# Shaping a minibinder against a Deinococcus UspA family protein

The target is a nucleotide-binding universal stress protein of the UspA family, from Deinococcus.

Target sequence: MFRQVLVPVDFGVCSVRAVHHACDLVRAIGGSLTLLHVLEDVEDTSPDGEAARRAESRLRTLAGRSRRPAHVVVEPGHGRPVAQVILAVAARLRAELLVLGPHGQADPDSRQLGRVTRDLLLEARLPVQVVPGRWPLPGPPGARWRMLAGEG

Starting minibinder: MVSSFRELYEEFLNGDTEEVFKKAEEIAKSIKVKPGELRIAPDKDDDGNLIVFIFKDDRGNFSIIFWNKDR

Co-folded model of the target and the binder:
Amino acid sequence: MFRQVLVPVDFGVCSVRAVHHACDLVRAIGGSLTLLHVLEDVEDTSPDGEAARRAESRLRTLAGRSRRPAHVVVEPGHGRPVAQVILAVAARLRAELLVLGPHGQADPDSRQLGRVTRDLLLEARLPVQVVPGRWPLPGPPGARWRMLAGEG
Amino acid sequence: MVSSFRELYEEFLNGDTEEVFKKAEEIAKSIKVKPGELRIAPDKDDDGNLIVFIFKDDRGNFSIIFWNKDR
């Protein structure tokens, strides 16, 4: 059974919908949820740096609105491919499931998988779920989830 | 229709994600998953290294989980 679920978040609408789905899944089958953001554009990789604190705050806001308690992790990329960082964190946390959106923040409406998601499907040694881009969010369309996913 | 979960997985990696999600929903309906339930799909292809799970939410939406044990 999936007792540790990891959701990588780039704050695009697909990843926010993936978080919502993961909350529903964990509620249904039990377990814990961890939200992960990889810092890939920051030369300051200090865990107490401004970029890390901003990302952590955004993750905690998303976690607080999901109706499920969740752990948050901000991981510096150090120039590694994002999928590689995600897999390293998954191994460290002993994650039993990755829950992903099909695309990243830049192209949420593509008909093909984004690079990170494709790489994870190819390389992961644990179960991987890809949540449809049209997965319903709680509340009216365009409500709080859309505000968190890209409108700042 | 897909002939195997391996074929569906390969189509997901290389093809049109919307068509694959549509096919996944058809599979999910055929196994009659209950709301809030996570089930291992019973389709046993000859490829025993790919395991598929189906989840249905309380609004009837389906999702699919791939566990590719090939390495």
């Amino acid at each position: 059974m999936f007792r540790q679920v990891l959701v990588p978040v780039d704050f695009g609408v697909c990843s926010v919908r993936a978080v919502h789905h993961a909350c529903d899944l964990v509620r249904a089958i039990g377990g814990s949820l961890t939200l992960l953001h990889v810092l890939e554009d920051v030369e300051d990789t200090s865990p107490d740096g401004e970029a890390a604190r901003r990302a952590e705050s955004r993750l905690r806001t998303l976690a607080g609105r999901s109706r499920r308690p969740a752990h948050v992790v901000v991981e510096p990329g150090h120039g590694r491919p994002v999928a590689q960082v995600i897999l390293a964190v998954a191994a460290r946390l002993r994650a039993e499931l990755l829950v992903l959106g099909p695309h990243g923040q830049a192209d949420p409406d593509s008909r093909q998988l984004g690079r990170v998601t494709r790489d994870l499907l190819l390389e992961a040694r644990l179960p991987v779920q890809v949540v449809p881009g049209r997965w319903p969010l709680p509340g009216p369309p365009g409500a709080r989830w859309r505000m968190l996913a890209g409108e700042g | 229709m897909v002939s195997s979960f391996r074929e569906l997985y390969e189509e997901f990696l290389n093809g049109d994600t919307e068509e694959v999600f549509k096919k996944a929903e058809e599979i999910a309906k055929s196994i009659k998953v209950k709301p809030g339930e996570l089930r291992i799909a019973p389709d046993k292809d000859d490829d025993g290294n790919l395991i598929v799970f189906i989840f249905k939410d309380d609004r009837g939406n389906f999702s699919i989980i791939f566990w590719n044990k090939d390495r």

All structures and binding outcomes here come from computation, not measurement.

## The helices and strands of the binder

Step 1 makes three substitutions in the binder, Phe21→Tyr, Asp57→Gln and Ser63→Thr, with no real change in predicted binding. On the second helix, Tyr21 trades packing against target Val130 and Val131 for a hydrogen bond to the Val130 backbone. Gln57 hydrogen-bonds to target Asp24, while Thr63 exchanges its hydrogen bond to target Gln129 for packing. These trades may cancel. The starting design remains the template, the best design so far, on which each step builds.

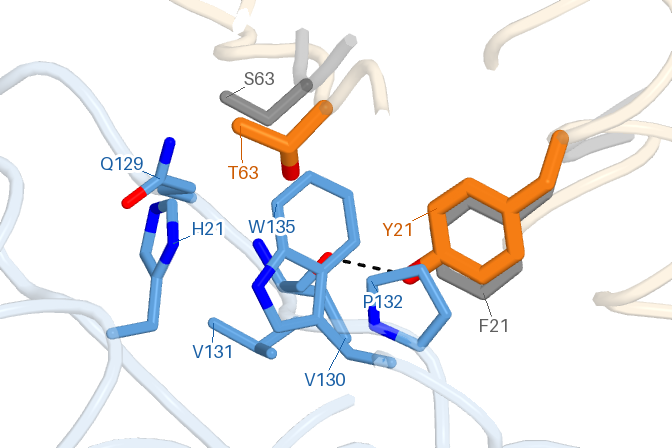
Ser63→Thr and Phe21→Tyr near target Gln129, Val130 and Pro132, with old side chains gray, new ones orange and target residues blue. Each close-up shows one of several predicted models, with close polar atoms joined by dashes; some don't hold up in repeat predictions, and the text doesn't count them.

In step 2, the variant with Phe12→Val, Thr17→Tyr, Phe53→His and Trp67→Arg is predicted to bind worse. On the first helix, Phe12 spans target Leu113, Leu121 and Val130, but valine reaches only Leu113. Arg67 also gives up target Leu126. The lost hydrophobic contact may outweigh Tyr17's new hydrogen bond to target His103.

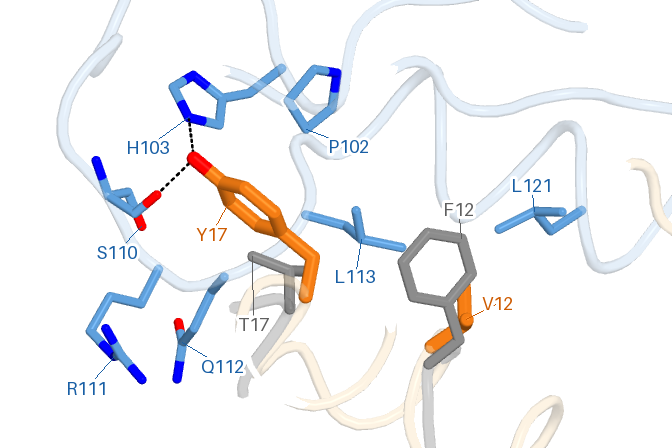
Thr17→Tyr and Phe12→Val with target His103, Arg111, Leu113 and Leu121.

Step 3 introduces Phe12→Tyr, Asp16→Gly and Phe55→Val, and modelled binding deteriorates. Tyr12 keeps the same partners, but Gly16 forfeits a salt bridge to target Arg111. On the second strand, Val55 abandons the target helix where Phe55 covers His21, Asp24, Leu25 and Ala28. The binder shifts position, so the cause is hard to localize.

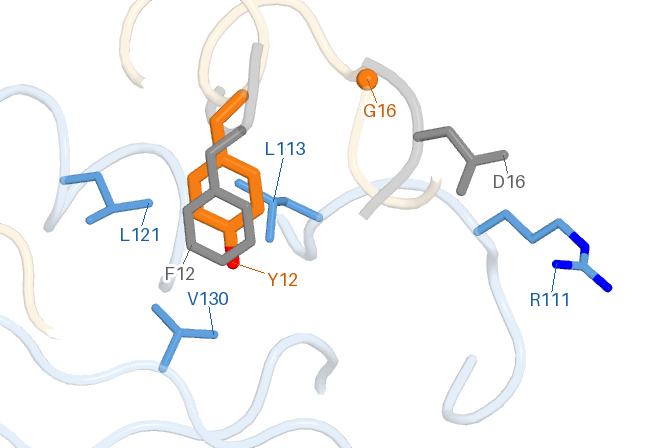
Phe12→Tyr and Asp16→Gly with target Arg111, Leu113, Leu121 and Val130.

In step 4, Asn61→Glu alone seems to favor complex formation strongly in the prediction. This third-strand residue keeps its contact with target Trp135 and loses Pro136, while binder Asp57 gains a hydrogen bond to target His21. The strands may sit better, but the contacts do not explain so large a gain. This variant becomes the template.

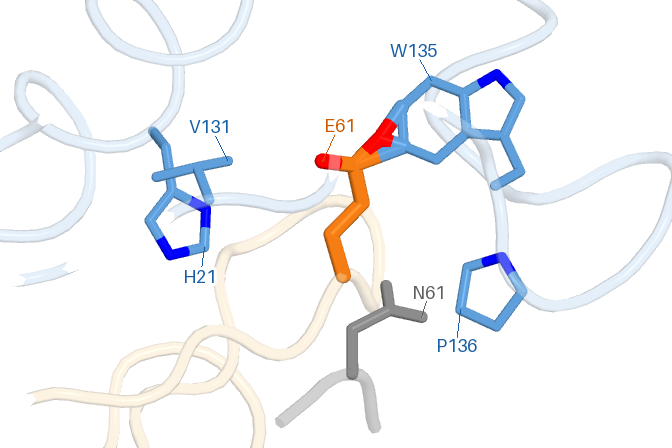
Asn61→Glu with target His21, Trp135 and Pro136.

## The target's His21 helix and Gln129 strand

The predicted outcome of step 5, Tyr9→His, Phe55→Gln and Ser63→Gly, is a large loss of binding. His9 preserves the hydrogen bond to the backbone of target Leu121. Gln55 replaces broad aromatic packing with hydrogen bonds to target His21 and Gln129, while Gly63 loses serine's bonds to that same pair. The new polar contacts appear to be poor compensation.

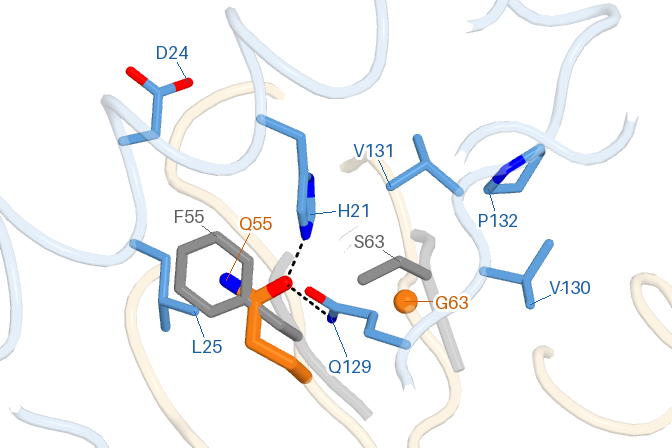
Phe55→Gln and Ser63→Gly with target His21, Asp24, Leu25 and Gln129.

In step 6, the variant with Tyr9→Leu, Phe55→Val and Ser63→Leu is predicted to bind far worse. No reliable arrangement of the complex emerges, so its contacts cannot be read. Chemically, the substitutions remove two hydrogen-bonding hydroxyls and the ring that covers the target helix.

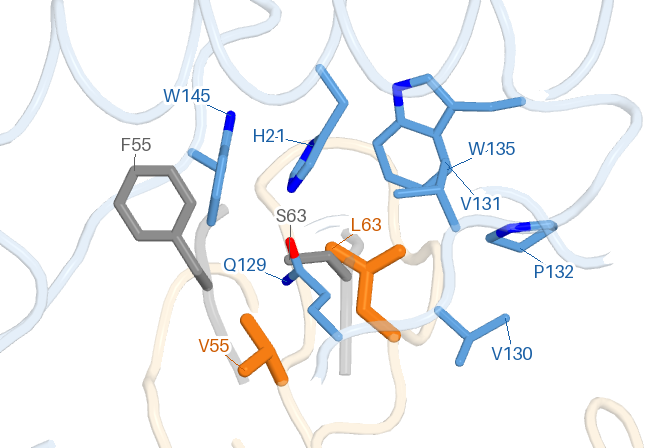
Ser63→Leu and Phe55→Val with target His21, Gln129 and Val131.

Step 7 brings Thr17→Gln, Ile65→Ser and Trp67→Met, and computed binding deteriorates sharply. Gln17 retains its main-chain bond to target Arg111, and Met67 still meets target Pro127. On the third strand, Ser65 keeps target Gln129 but loses isoleucine's contact with Phe2. That hydrophobic loss is a plausible, though unisolated, cause.

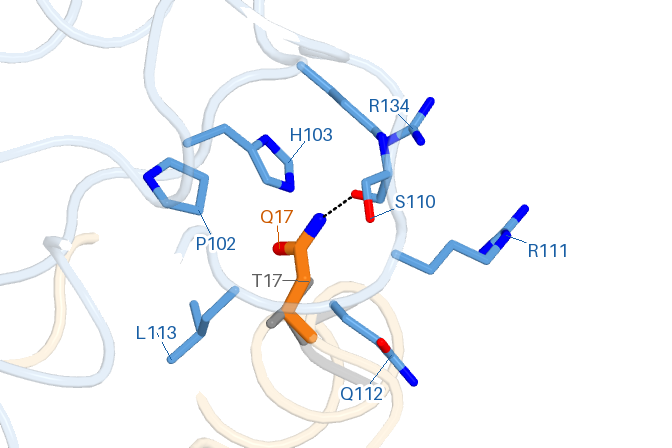
Thr17→Gln with target Ser110, Arg111, Gln112 and Leu113.

In step 8, Phe53→Trp, Phe55→Glu, Asp58→Ser and Arg59→Glu seem to disfavor the modelled complex strongly. Trp53 still meets target Phe2, but Glu55, like glutamine earlier, swaps packing for hydrogen bonds. In the loop between strands, Ser58 loses a salt bridge to target Arg27 and a backbone bond to Asp24. Glu59 hydrogen-bonds to target His20 but brings negative charge near Asp24.

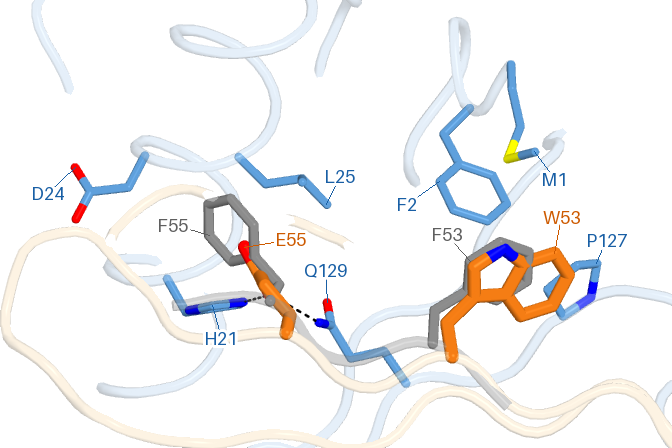
Phe55→Glu and Phe53→Trp with target Phe2, His21, Leu25 and Gln129.

The outcome of step 9, Asp57→Lys, is a predicted loss of binding. Lysine turns the like-charge pairing with target Asp24 into a salt bridge, but the hydrogen bond to target His21 disappears, as does binder Asp58's backbone bond to Asp24. The longer side chain may unsettle the loop, costing more than the salt bridge returns.

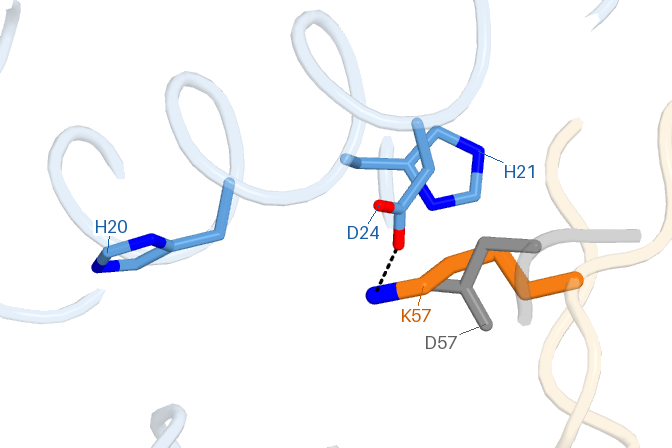
Asp57→Lys with target His20, His21 and Asp24.

## The target's loops around Arg111 and Trp135

In step 10, the variant with Asp58→Lys, Glu61→Phe and Phe62→Pro is predicted to bind better. Phe61 adds contact with target Pro136, and Pro62 rests against target Trp135, whereas Phe62 hardly engages the target. Lys58 keeps the backbone bond to target Asp24, escaping like charge there but meeting it at Arg27. The added packing may explain the gain, and all three enter the template.

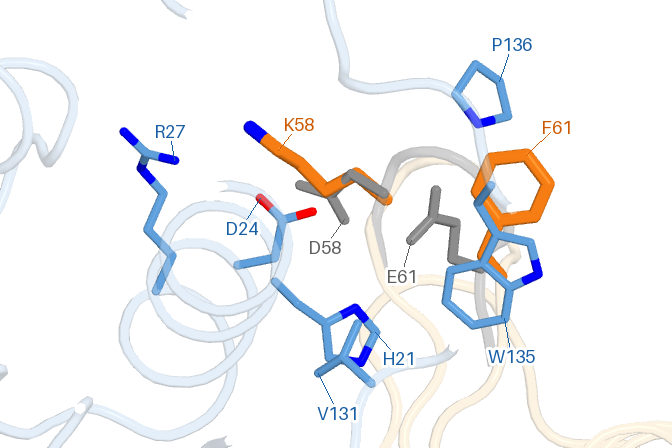
Asp58→Lys and Glu61→Phe with target Asp24, Arg27, Trp135 and Pro136.

Step 11 combines Thr17→Val, Glu18→Asp and Phe61→Glu, and predicted binding improves. Val17 preserves threonine's branched shape, its packing on target residues 111–113 and the main-chain bond to Arg111. Asp18 forms salt bridges with target Arg111 and Arg134, where Glu18 pairs only with the latter. The restored Glu61 now pairs with target Arg17. Better charge matching is a likely contributor, and all three are kept.

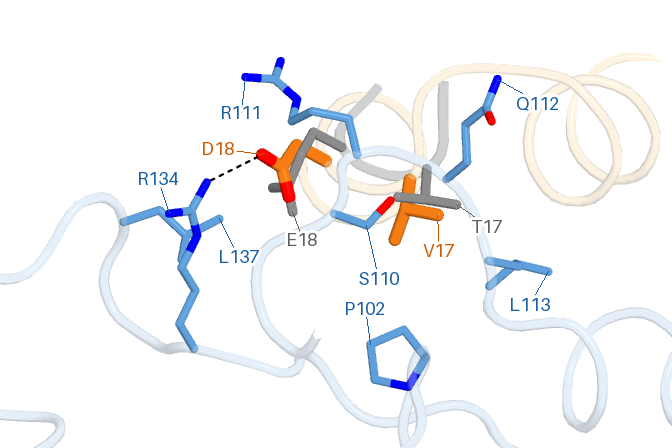
Thr17→Val and Glu18→Asp with target Arg111, Leu113 and Arg134.

In step 12, Phe53→Trp, Arg59→Tyr and Trp67→Glu seem to leave predicted complex formation unaffected. Trp53 still meets target Met1 and Phe2, Glu67 still meets target Pro127, and neither residue at 59 makes a lasting contact. These positions appear tolerant, and the template is unchanged.

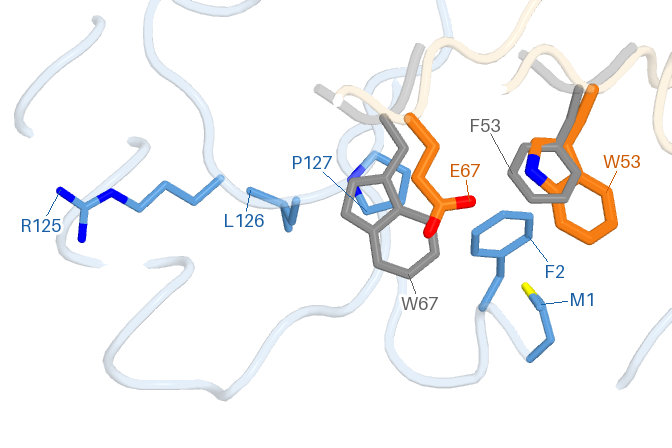
Phe53→Trp and Trp67→Glu with target Met1, Phe2 and Pro127.

The computed outcome of step 13, Tyr9→Phe, Phe12→Asn and Glu61→Arg, is a loss of binding. Phe9 lacks the hydroxyl that bonds to the target Leu121 backbone, and the small, polar Asn12 only grazes the hydrophobic patch. Arg61 cannot pair with target Arg17. Any of these could contribute.

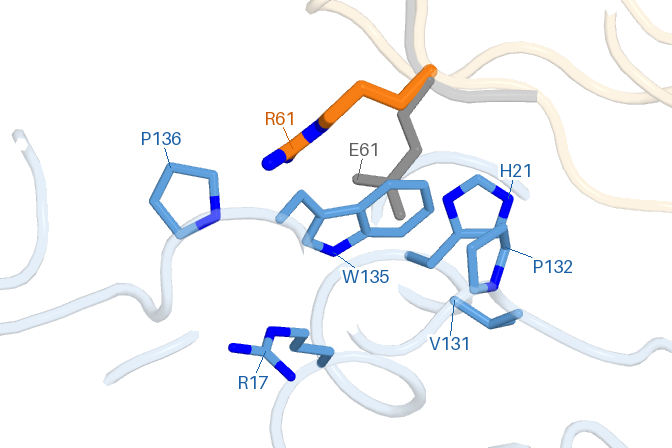
Glu61→Arg with target Arg17, His21 and Trp135.

## The hydrophobic patches and their borders

In step 14, the variant with Glu7→Lys, Phe12→Met, Lys22→Glu and Asp57→Asn is predicted to bind better. Flexible, nonpolar Met12 reaches all three of phenylalanine's partners, and Glu22 adds contact with target Leu137. Asn57 keeps aspartate's size and packing without its charge beside target Asp24, which may help. Position 7 has no persistent target contact either way. All four join the template.

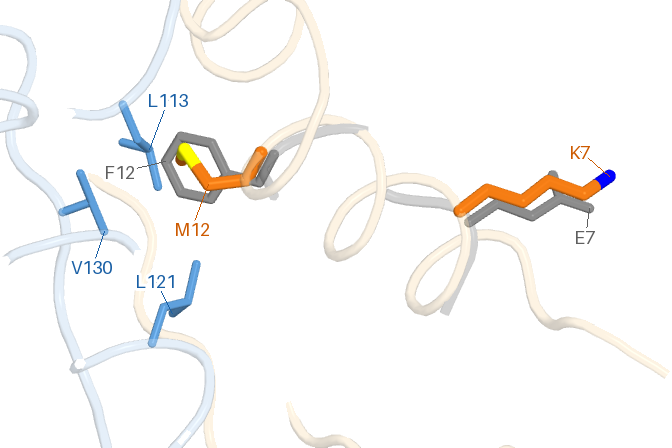
Phe12→Met and Glu7→Lys, with target Leu113, Leu121 and Val130.

Step 15 makes Glu25→Tyr, Leu38→Tyr and Glu61→Gln, and modelled binding deteriorates. Tyr25 simply retains the contact with target Trp135. On the first strand, Tyr38 leaves target Phe2 and Ile29 for Leu25, which binder Phe55 no longer contacts. Gln61 loses the salt bridge to target Arg17. Disturbed packing and lost charge are both plausible causes.

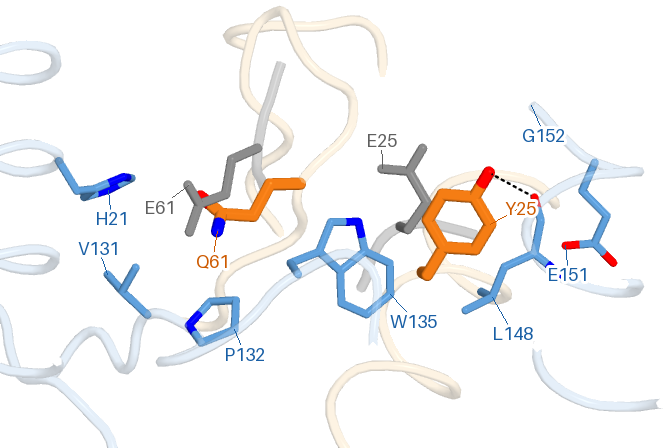
Glu61→Gln and Glu25→Tyr with target His21, Pro132 and Trp135.

In step 16, Glu19→Asp, Phe21→Tyr and Glu22→Asp seem to disfavor the predicted complex. Position 19 has little target contact either way. Asp22 trades target Leu137 for a salt bridge with Arg134, and Tyr21 again loses target Val130 and Val131. Since step 1 tolerates that tyrosine, it may not be solely responsible.

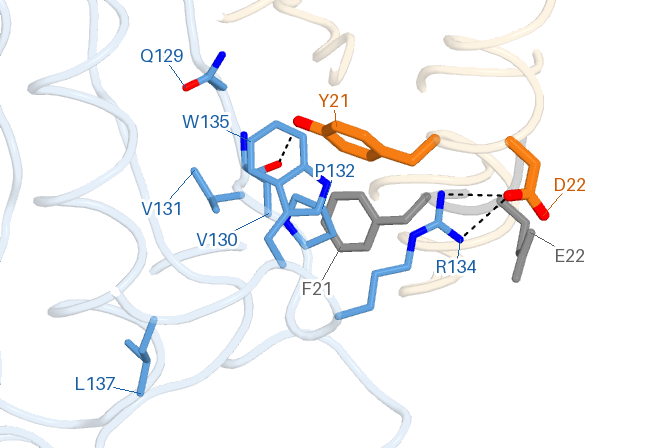
Phe21→Tyr and Glu22→Asp with target Val130, Val131, Arg134 and Leu137.

The outcome of step 17, Arg71→Met, is no real change in predicted binding. The binder's terminal residue gives up contact with target Arg125 and a hydrogen bond to the Leu122 backbone, packing instead along target residues 122–124. The exchange appears even, and Arg71 stays.

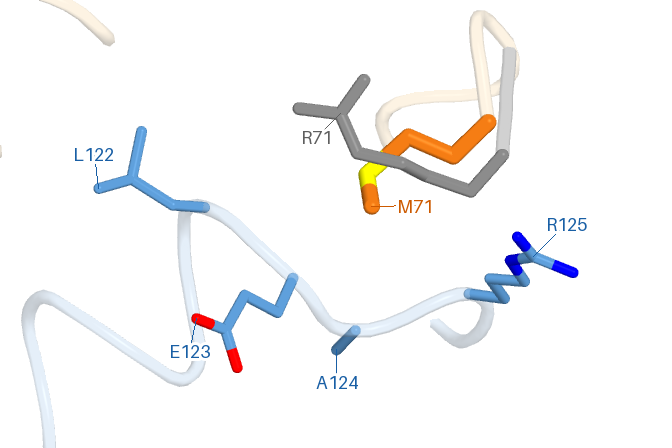
Arg71→Met with target Leu122, Glu123, Ala124 and Arg125.

## What the target asks of a binder

The best design is the template from step 14, predicted to bind far better than the start, with a confidently modelled interface. It carries Glu7→Lys, Phe12→Met, Thr17→Val, Glu18→Asp, Lys22→Glu, Asp57→Asn, Asp58→Lys, Asn61→Glu and Phe62→Pro.

Final sequence: MVSSFRKLYEEMLNGDVDEVFEKAEEIAKSIKVKPGELRIAPDKDDDGNLIVFIFKNKRGEPSIIFWNKDR

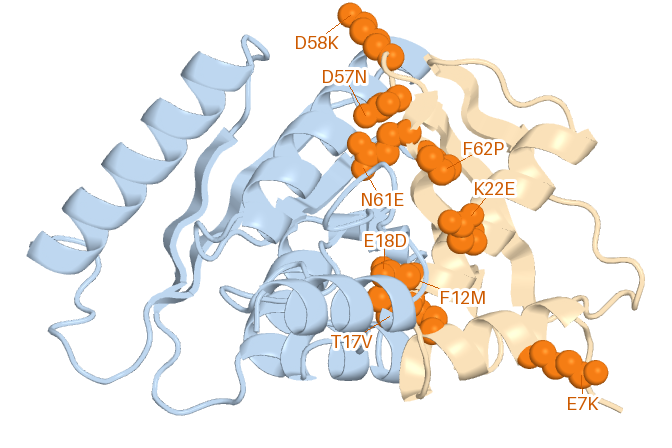
The final complex, with the target pale blue, the binder pale orange and side chains that differ from the start as orange spheres.

The predictions favor a binder whose third strand pairs with the target backbone at Val128 and Val130, flanked by nonpolar packing. Binder position 12 suits methionine or phenylalanine against target Leu113, Leu121 and Val130. Phe55 covers the target's His21 helix, Phe21 covers its residues 130–132, and Leu38 and Ile65 meet its Phe2. Compact side chains suit position 17, and proline at 62 meets target Trp135.

Among polar contacts, the models favor acidic residues at binder positions 16, 18 and 61, facing target Arg111, Arg134 and Arg17. They also favor hydroxyls at 9 and 63, and neutral asparagine at 57 beside target Asp24. Positions 53, 59, 67 and 71 allow some variation.

Most substitutions are tested in groups, so their individual effects remain inferences. With that caution, the predictions argue against small or polar replacements at 12, 55 and 65, glycine or leucine at 63, and lysine at 57, where even a new salt bridge comes with weaker modelled binding.